# Designing a minibinder for the UPF0122 protein DEV87_07090

The target is UPF0122 protein DEV87_07090, from a Clostridiales bacterium.

Target sequence: MEENVKYIELFEIYGNLLTERQKELFTSHYLLDLSLSEIAEPENLSRQSVYDAVKKVKTKLDEYENALKLSEKFTAIKAVLKKVGGEAEKEITDILGR

Starting binder: SKFFEAMWRFLLEYRRRIGEGLTPEEYEEFKRAKKRVHAAYVASGDDSPETVRALREVKRLGNEIALRYYRRKLEEEEAAQ

The predicted pose of the binder on its target:
């Protein structure tokens, strides 16, 4: 599931730049695994309205990555750390996850 | 909010550890508990006793499923010796 993995990684990096509502929607759909209808029904919203809102969250996350490239940079750094290994790999990996 | 941050931190860590190692039955069981978190949040807000209890159940069930997963992995490793 490459698309879901991508957006979850972007949310780990940029999620705190989203509004509270956008964080709620992302969490419900991508982390709680609720369908758009399952989110919409209890909130008295249409499925389409939820779809549109989730799509805007994904677009915002893409815009942040396009501007900042942090996910791309972290991926590149992690690849180099695998070659180095040892205590340095563990320490830097921990810092990146903070 | 702090409720959503605590919830998504748990779910992200859980995903990293277990990945897609759940059986279809475990996935549905876990999803029912997750659905209760959302329903409680919508009905009573993120800091209500009902919502906090629902999140605790997700954590408890997730950990129980994780133990089942690790037991399966150990059995697979022993069978492959």
């Amino acid at each position: 599931m490459e698309e879901n993995v991508k957006y979850i990684e972007l949310f780990e990096i940029y999620g705190n730049l989203l509004t509270e509502r956008q964080k709620e929607l992302f969490t419900s759909h991508y982390l709680l695994d609720l369908s758009l209808s399952e989110i919409a029904e209890p909130e008295n919203l249409s499925r389409q309205s939820v779809y549109d809102a989730v799509k805007k969250v994904k677009t915002k996350l893409d815009e942040y990555e396009n501007a900042l490239k942090l996910s791309e940079k972290f991926t590149a750094i992690k690849a180099v750390l695998k070659k180095v290994g040892g205590e340095a790999e563990k320490e830097i990996t921990d810092i990146l996850g903070r | 909010s702090k409720f959503f941050e605590a919830m998504w931190r748990f779910l992200l860590e859980y995903r990293r550890r277990i990945g897609e190692g759940l059986t279809p039955e475990e996935y549905e069981e876990f999803k029912r508990a997750k659905k209760r978190v959302h329903a409680a949040y919508v009905a009573s807000g993120d800091d209500s006793p009902e919502t906090v209890r629902a999140l605790r159940e997700v954590k408890r069930l997730g950990n129980e499923i994780a133990l089942r997963y690790y037991r399966r992995k150990l059995e697979e490793e022993e069978a492959a010796q």

Nothing here rests on measurement: every structure and every effect on binding is a prediction.

## Helix 1 and its neighbours

Q: Binder F4, in helix 1, rests against target E24 and T27. Where does the F4→L mutant land relative to the parent sequence, the best design so far?

A: Far below it in predicted binding. No reliable bound arrangement emerges. Leucine is still hydrophobic, so the ring's size or flat shape probably matters.

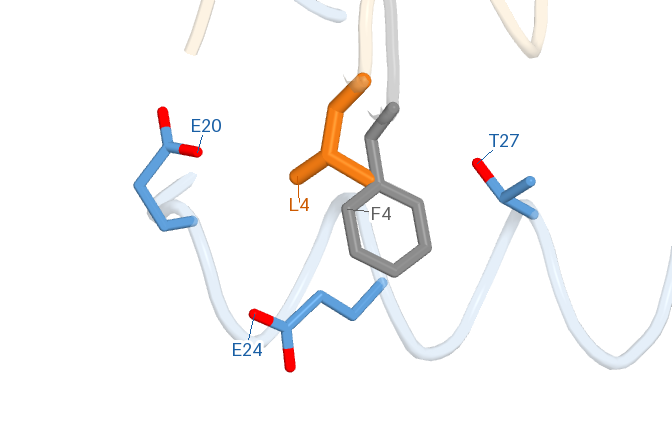
F4→L beside target E20, E24 and T27, with the old side chain gray, the new one orange and target residues blue. Each close-up shows one of several predicted models, with close polar atoms joined by dashes; the description keeps to bonds found in a majority of the models.

Q: Binder L12 lies against target E12 and L31. Would swapping in L12→N be an upgrade?

A: No, a large predicted downgrade. The binder finds no convincing position, perhaps because a small polar amide is poor cover for target L31.

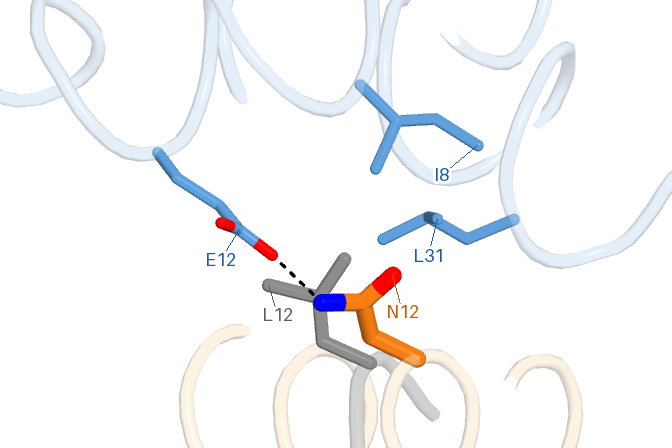
L12→N with target I8, E12 and L31.

Q: Binder L11 contacts target L31 and L32. True or false: L11→Y would impair recognition?

A: True, and severely, the prediction says. The binding geometry becomes uncertain. Tyrosine's extra reach or its hydroxyl may sit badly against these leucines.

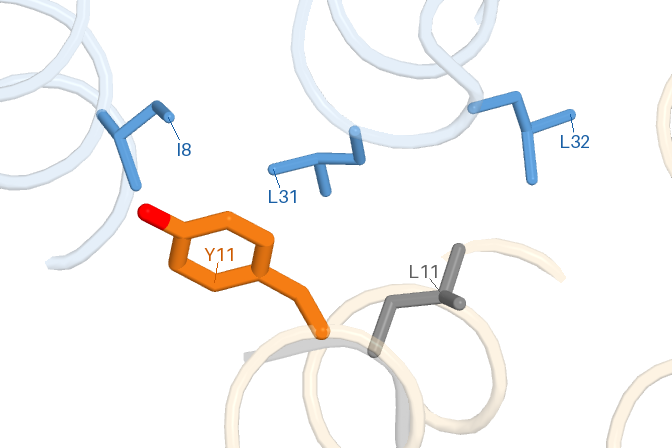
L11→Y with target I8, L31 and L32.

Q: Binder M7 touches target L32, binder L11 and L12 share target L31, and binder Y41, in helix 2, hydrogen-bonds to target E24. Is M7→L/L11→R/L12→Q/Y41→F an upgrade or a downgrade?

A: A steep computed downgrade, with no dependable complex. No single change can be blamed, though replacing leucines with polar residues on a greasy patch is a plausible cause.

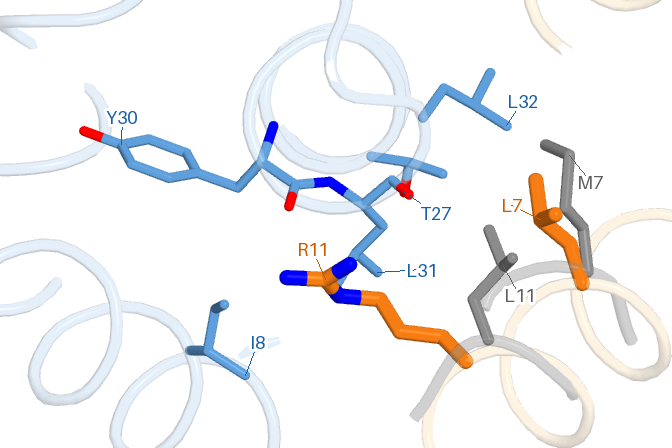
L11→R and M7→L, overlaid on the parent's pose, with target I8, T27, Y30, L31 and L32.

Q: Back to binder L11, against target L31 and L32: does L11→F push predicted affinity up or down?

A: Neither, it seems, so the parent sequence stays. The phenylalanine touches only target L32, while binder M7 picks up target T27. Since this ring is tolerated, tyrosine's hydroxyl was probably the earlier problem.

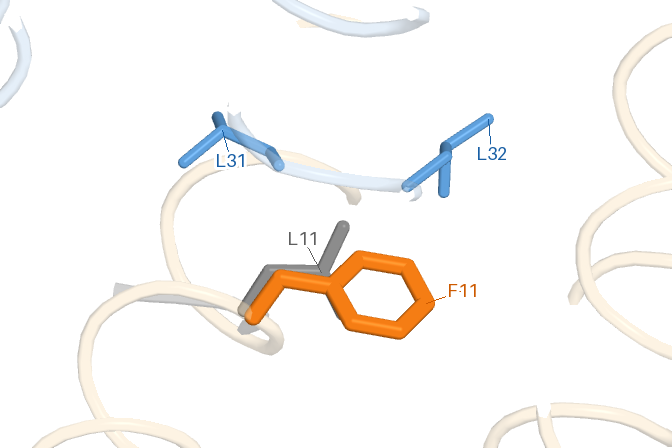
L11→F with target L31 and L32.

## Both helices around target L31

Q: Binder K34, in helix 2, hydrogen-bonds to the backbone of target L31, leans on L32 and forms a salt bridge with D33. Gain, loss or no change from K34→Y?

A: A heavy predicted loss, leaving the binder's placement in doubt. Tyrosine presumably cannot replace a flexible chain whose charged tip serves both a carbonyl and an acid.

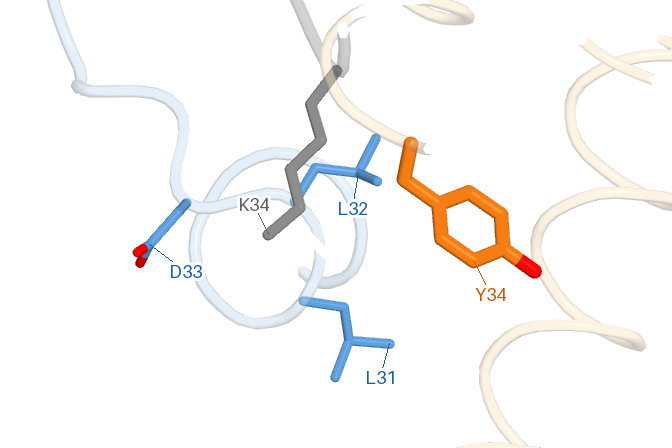
K34→Y with target L31, L32 and D33.

Q: Binder W8, in helix 1, rests on target F11. Where does W8→V land relative to the parent sequence?

A: Above it in the predictions, so it becomes the new parent. Valine only grazes target F11, T27 and L31. Binder H38 gains contact with target E43, while binder S1 loses its backbone hydrogen bond to target E20 and binder L11 leaves target L32. Tryptophan may have been too bulky for the helix to settle comfortably.

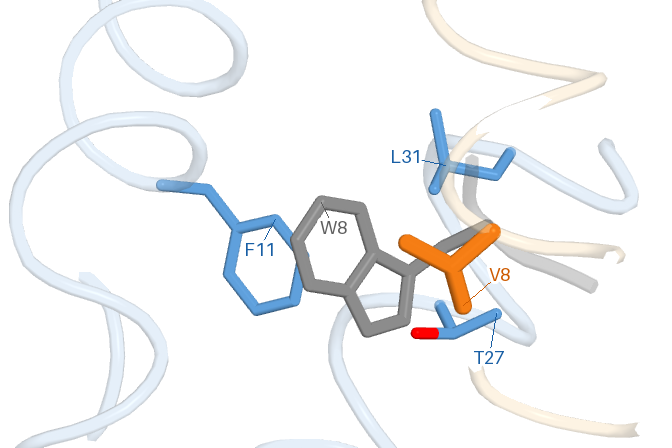
W8→V with target F11, T27 and L31.

Q: Binder F4 now touches target T27, and binder L12 meets target E12 and L31. Binder E5 and R16 form salt bridges with target K23 and E12, respectively. Would F4→Y/E5→T/L12→M/R16→H be an upgrade?

A: No, a major modelled downgrade, with no trustworthy docking. The changes remove charge pairs and reshape hydrophobic contacts at once, so their effects cannot be separated.

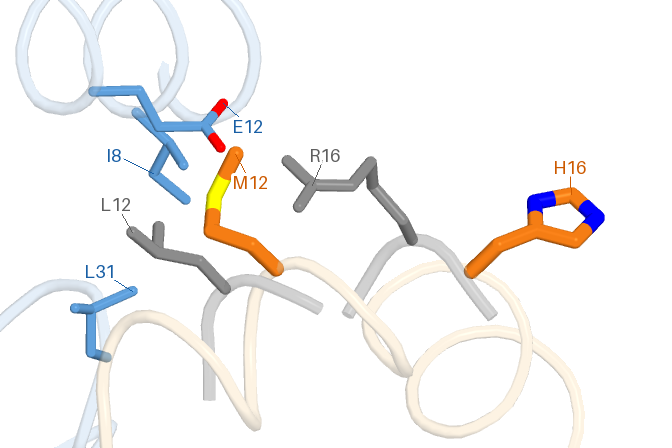
L12→M and R16→H, overlaid on the parent's pose, with target I8, E12 and L31.

## Along helix 2

Q: Binder V42 nestles against target P42 and E43. True or false: V42→W would impair recognition?

A: True, recognition is predicted to suffer. Tryptophan hydrogen-bonds to the backbone of target P42 and touches E43, but binder K31 loses its hydrogen bond to the target's D33 backbone. The large ring may nudge the helix out of place.

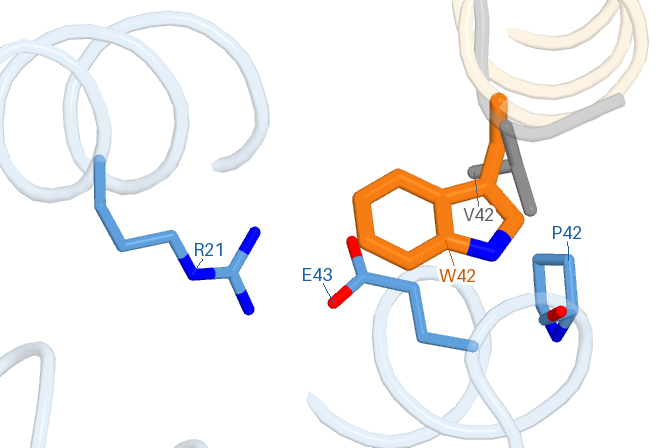
V42→W with target R21, P42 and E43.

Q: Binder V37 just brushes target L32. Is V37→A an upgrade or a downgrade?

A: A predicted upgrade, and it is carried forward. Alanine makes no lasting target contact. Binder V8 settles onto target F11, while binder H38 loses target P42 and E43. These contacts do not explain the gain, though alanine's preference for helices might contribute.

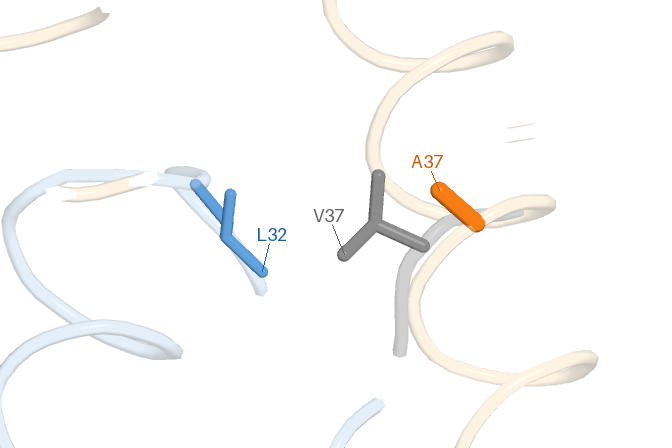
V37→A with target L32.

Q: Binder K31 hydrogen-bonds to the backbone of target D33 and forms a salt bridge with E38. Does K31→L push predicted affinity up or down?

A: Down. Leucine merely lies against target D33. Losing both polar interactions probably accounts for the drop, since this acidic stretch suits a positive charge.

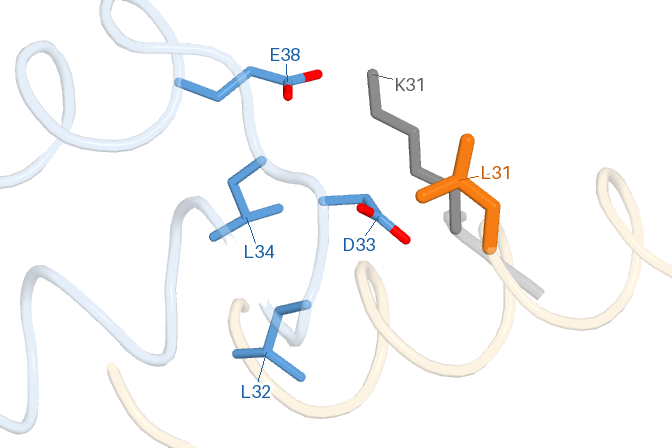
K31→L with target L32, D33, L34 and E38.

## Position 8 and the helix 2 face

Q: Binder V8 touches target F11, T27 and L31, and binder H38 touches target L32 and L34. Binder F3 and A39 make no persistent target contact. Gain, loss or no change from F3→H/V8→A/H38→Y/A39→L?

A: A computed gain, and this mutant becomes the parent sequence. Binder Y38 spreads across target S28, L34, I39 and P42, hydrogen-bonding to the I39 backbone and to E43. Binder L39 reaches target P42, binder A8 keeps only target T27, and binder H3 stays out of contact.

Elsewhere, binder F4 gains target L32 and binder S1 hydrogen-bonds to target E20, although binder E5 comes close to that like charge. Tyrosine's broad reach is a tempting explanation, but the changes arrive together and share the credit.

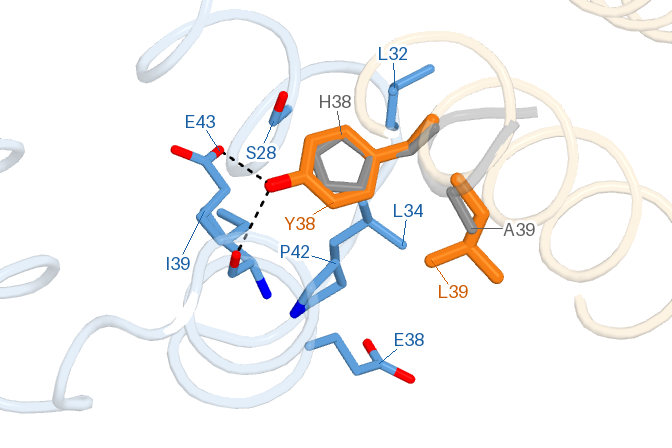
H38→Y and A39→L with target S28, L32, L34, E38, I39, P42 and E43.

Q: Binder Y38 spans target S28, L34, I39, P42 and E43. Where does Y38→T land relative to the parent sequence?

A: Far below it, by prediction. Threonine retains only target L34. Binder L11 gains target L32, but binder K31 trades its polar links to target D33 and E38 for simple contact with D33. Threonine has a hydroxyl, yet seems too short to deliver it to tyrosine's partners.

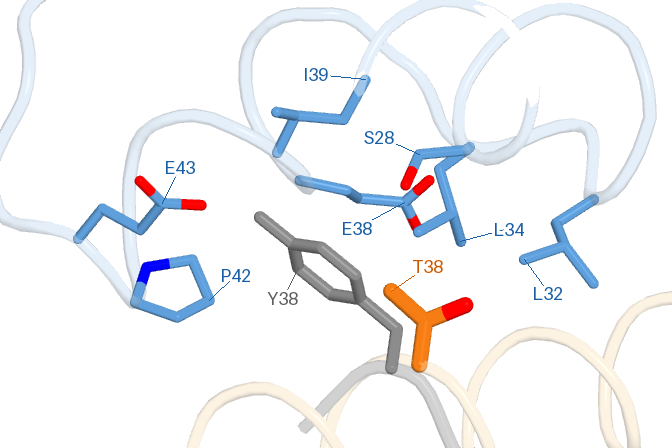
Y38→T with target S28, L32, L34, E38, I39, P42 and E43.

Q: Binder A8, in helix 1, touches target T27. Would swapping in A8→I be an upgrade?

A: No, more of a wash in the modelling, so alanine stays. Isoleucine adds target L31, and binder K31 gains contact with target D33. However, binder F4 loses target T27, binder L12 loses target F11, and binder S1 loses its backbone bond to target E20. The gains and losses may cancel.

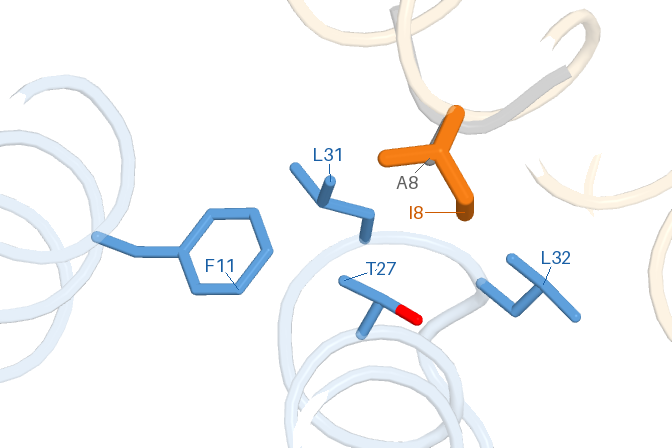
A8→I with target F11, T27, L31 and L32.

Q: Binder E5 pairs with target K23 near E20, binder M7 touches target L32, and binder A8 touches target T27. Binder K35 lies along target L34 and forms a salt bridge with E38. True or false: E5→I/M7→A/A8→L/K35→Y would impair recognition?

A: True, the predicted impairment is large. Binder I5 only skims target K23, and binder A7 loses contact. Binder L8 touches target T27 and L31, while binder Y35 lies on target L34 and E38 without a salt bridge. Binder F4 also leaves target E24, and binder L12 leaves target F11. The losses may add up, but none is isolated.

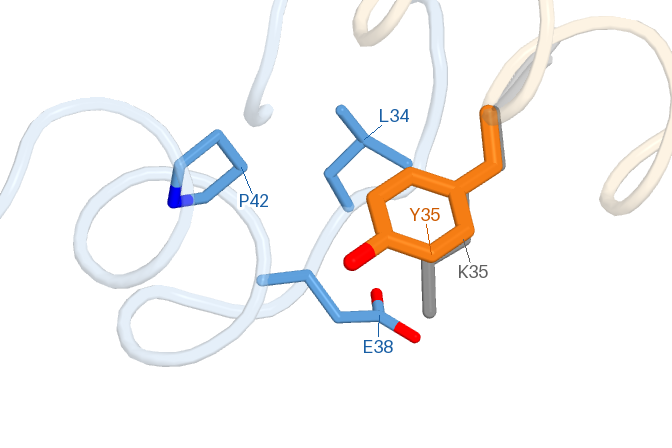
K35→Y with target L34, E38 and P42.

Q: Now take binder K35 alone, with its contact to target L34 and salt bridge to E38. Is K35→S an upgrade or a downgrade?

A: Neither; it is a sideways move in predicted binding, and lysine stays. Serine hardly reaches target L34. The salt bridge appears dispensable, perhaps because binder K31 also pairs with target E38.

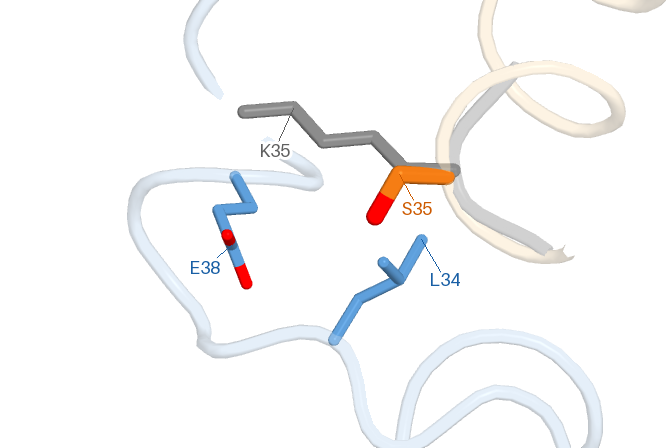
K35→S with target L34 and E38.

Q: Binder Y38 covers target S28, L34, I39 and P42, with hydrogen bonds to I39 and E43. Does Y38→I push predicted affinity up or down?

A: Sharply down. Isoleucine touches target L32 and L34, and binder L11 gains target L32, but tyrosine's hydrogen bonds and more distant contacts vanish. Together with the threonine mutant, this suggests that a short branched side chain cannot fill the site, whether polar or greasy.

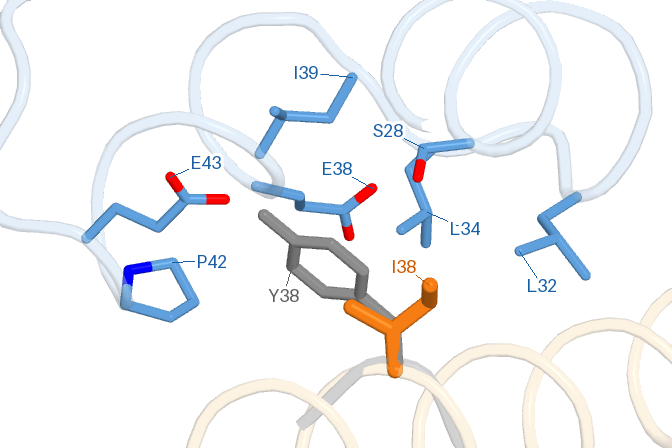
Y38→I with target S28, L32, L34, E38, I39, P42 and E43.

Q: Binder Y27, in helix 2, rests against target D33. Gain, loss or no change from Y27→H?

A: No real change is predicted, so the parent sequence stays. Histidine keeps the contact and adds a hydrogen bond to target D33, which may do little more than replace one with water.

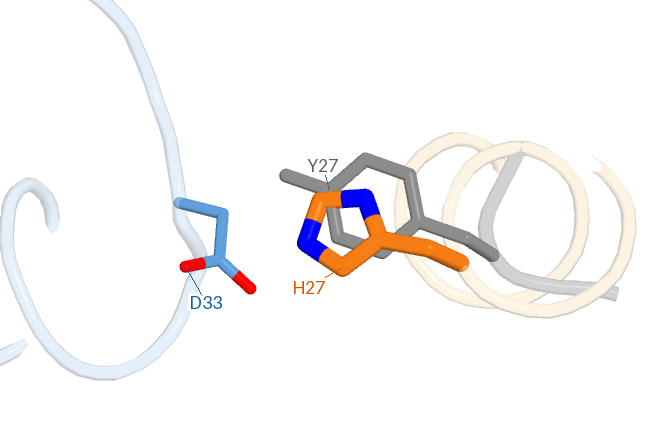
Y27→H with target D33.

## The whole interface

The best design carries F3→H/W8→A/V37→A/H38→Y/A39→L relative to the start. It is predicted to bind far better, with a confidently modelled interface.

Final binder: SKHFEAMARFLLEYRRRIGEGLTPEEYEEFKRAKKRAYLAYVASGDDSPETVRALREVKRLGNEIALRYYRRKLEEEEAAQ

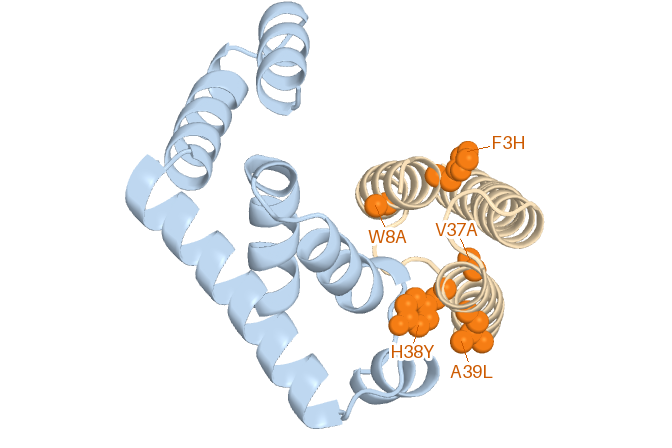
The final complex, with the target pale blue, the binder pale orange and side chains that differ from the start as orange spheres.

In binder helix 1, the predictions favor hydrophobic cover for target T27, L31 and L32: phenylalanine at position 4, leucine or phenylalanine at 11, and leucine at 12. Position 8 does well with alanine, valine or isoleucine.

In helix 2, they favor lysines at 31 and 34, facing target D33, E38 and the nearby backbone. Position 38 wants tyrosine's reach and hydrogen bonding toward target I39, P42 and E43, while positions 37 and 42 prefer compact alanine and valine, respectively. There is more freedom at 27, which accepts histidine, and at 35, which accepts serine.

The predictions argue against shrinking the ring at binder position 4, adding polar groups at 11 or 12, placing tryptophan at 8 or 42, removing the charge at 31 or 34, and putting a short branched side chain at 38.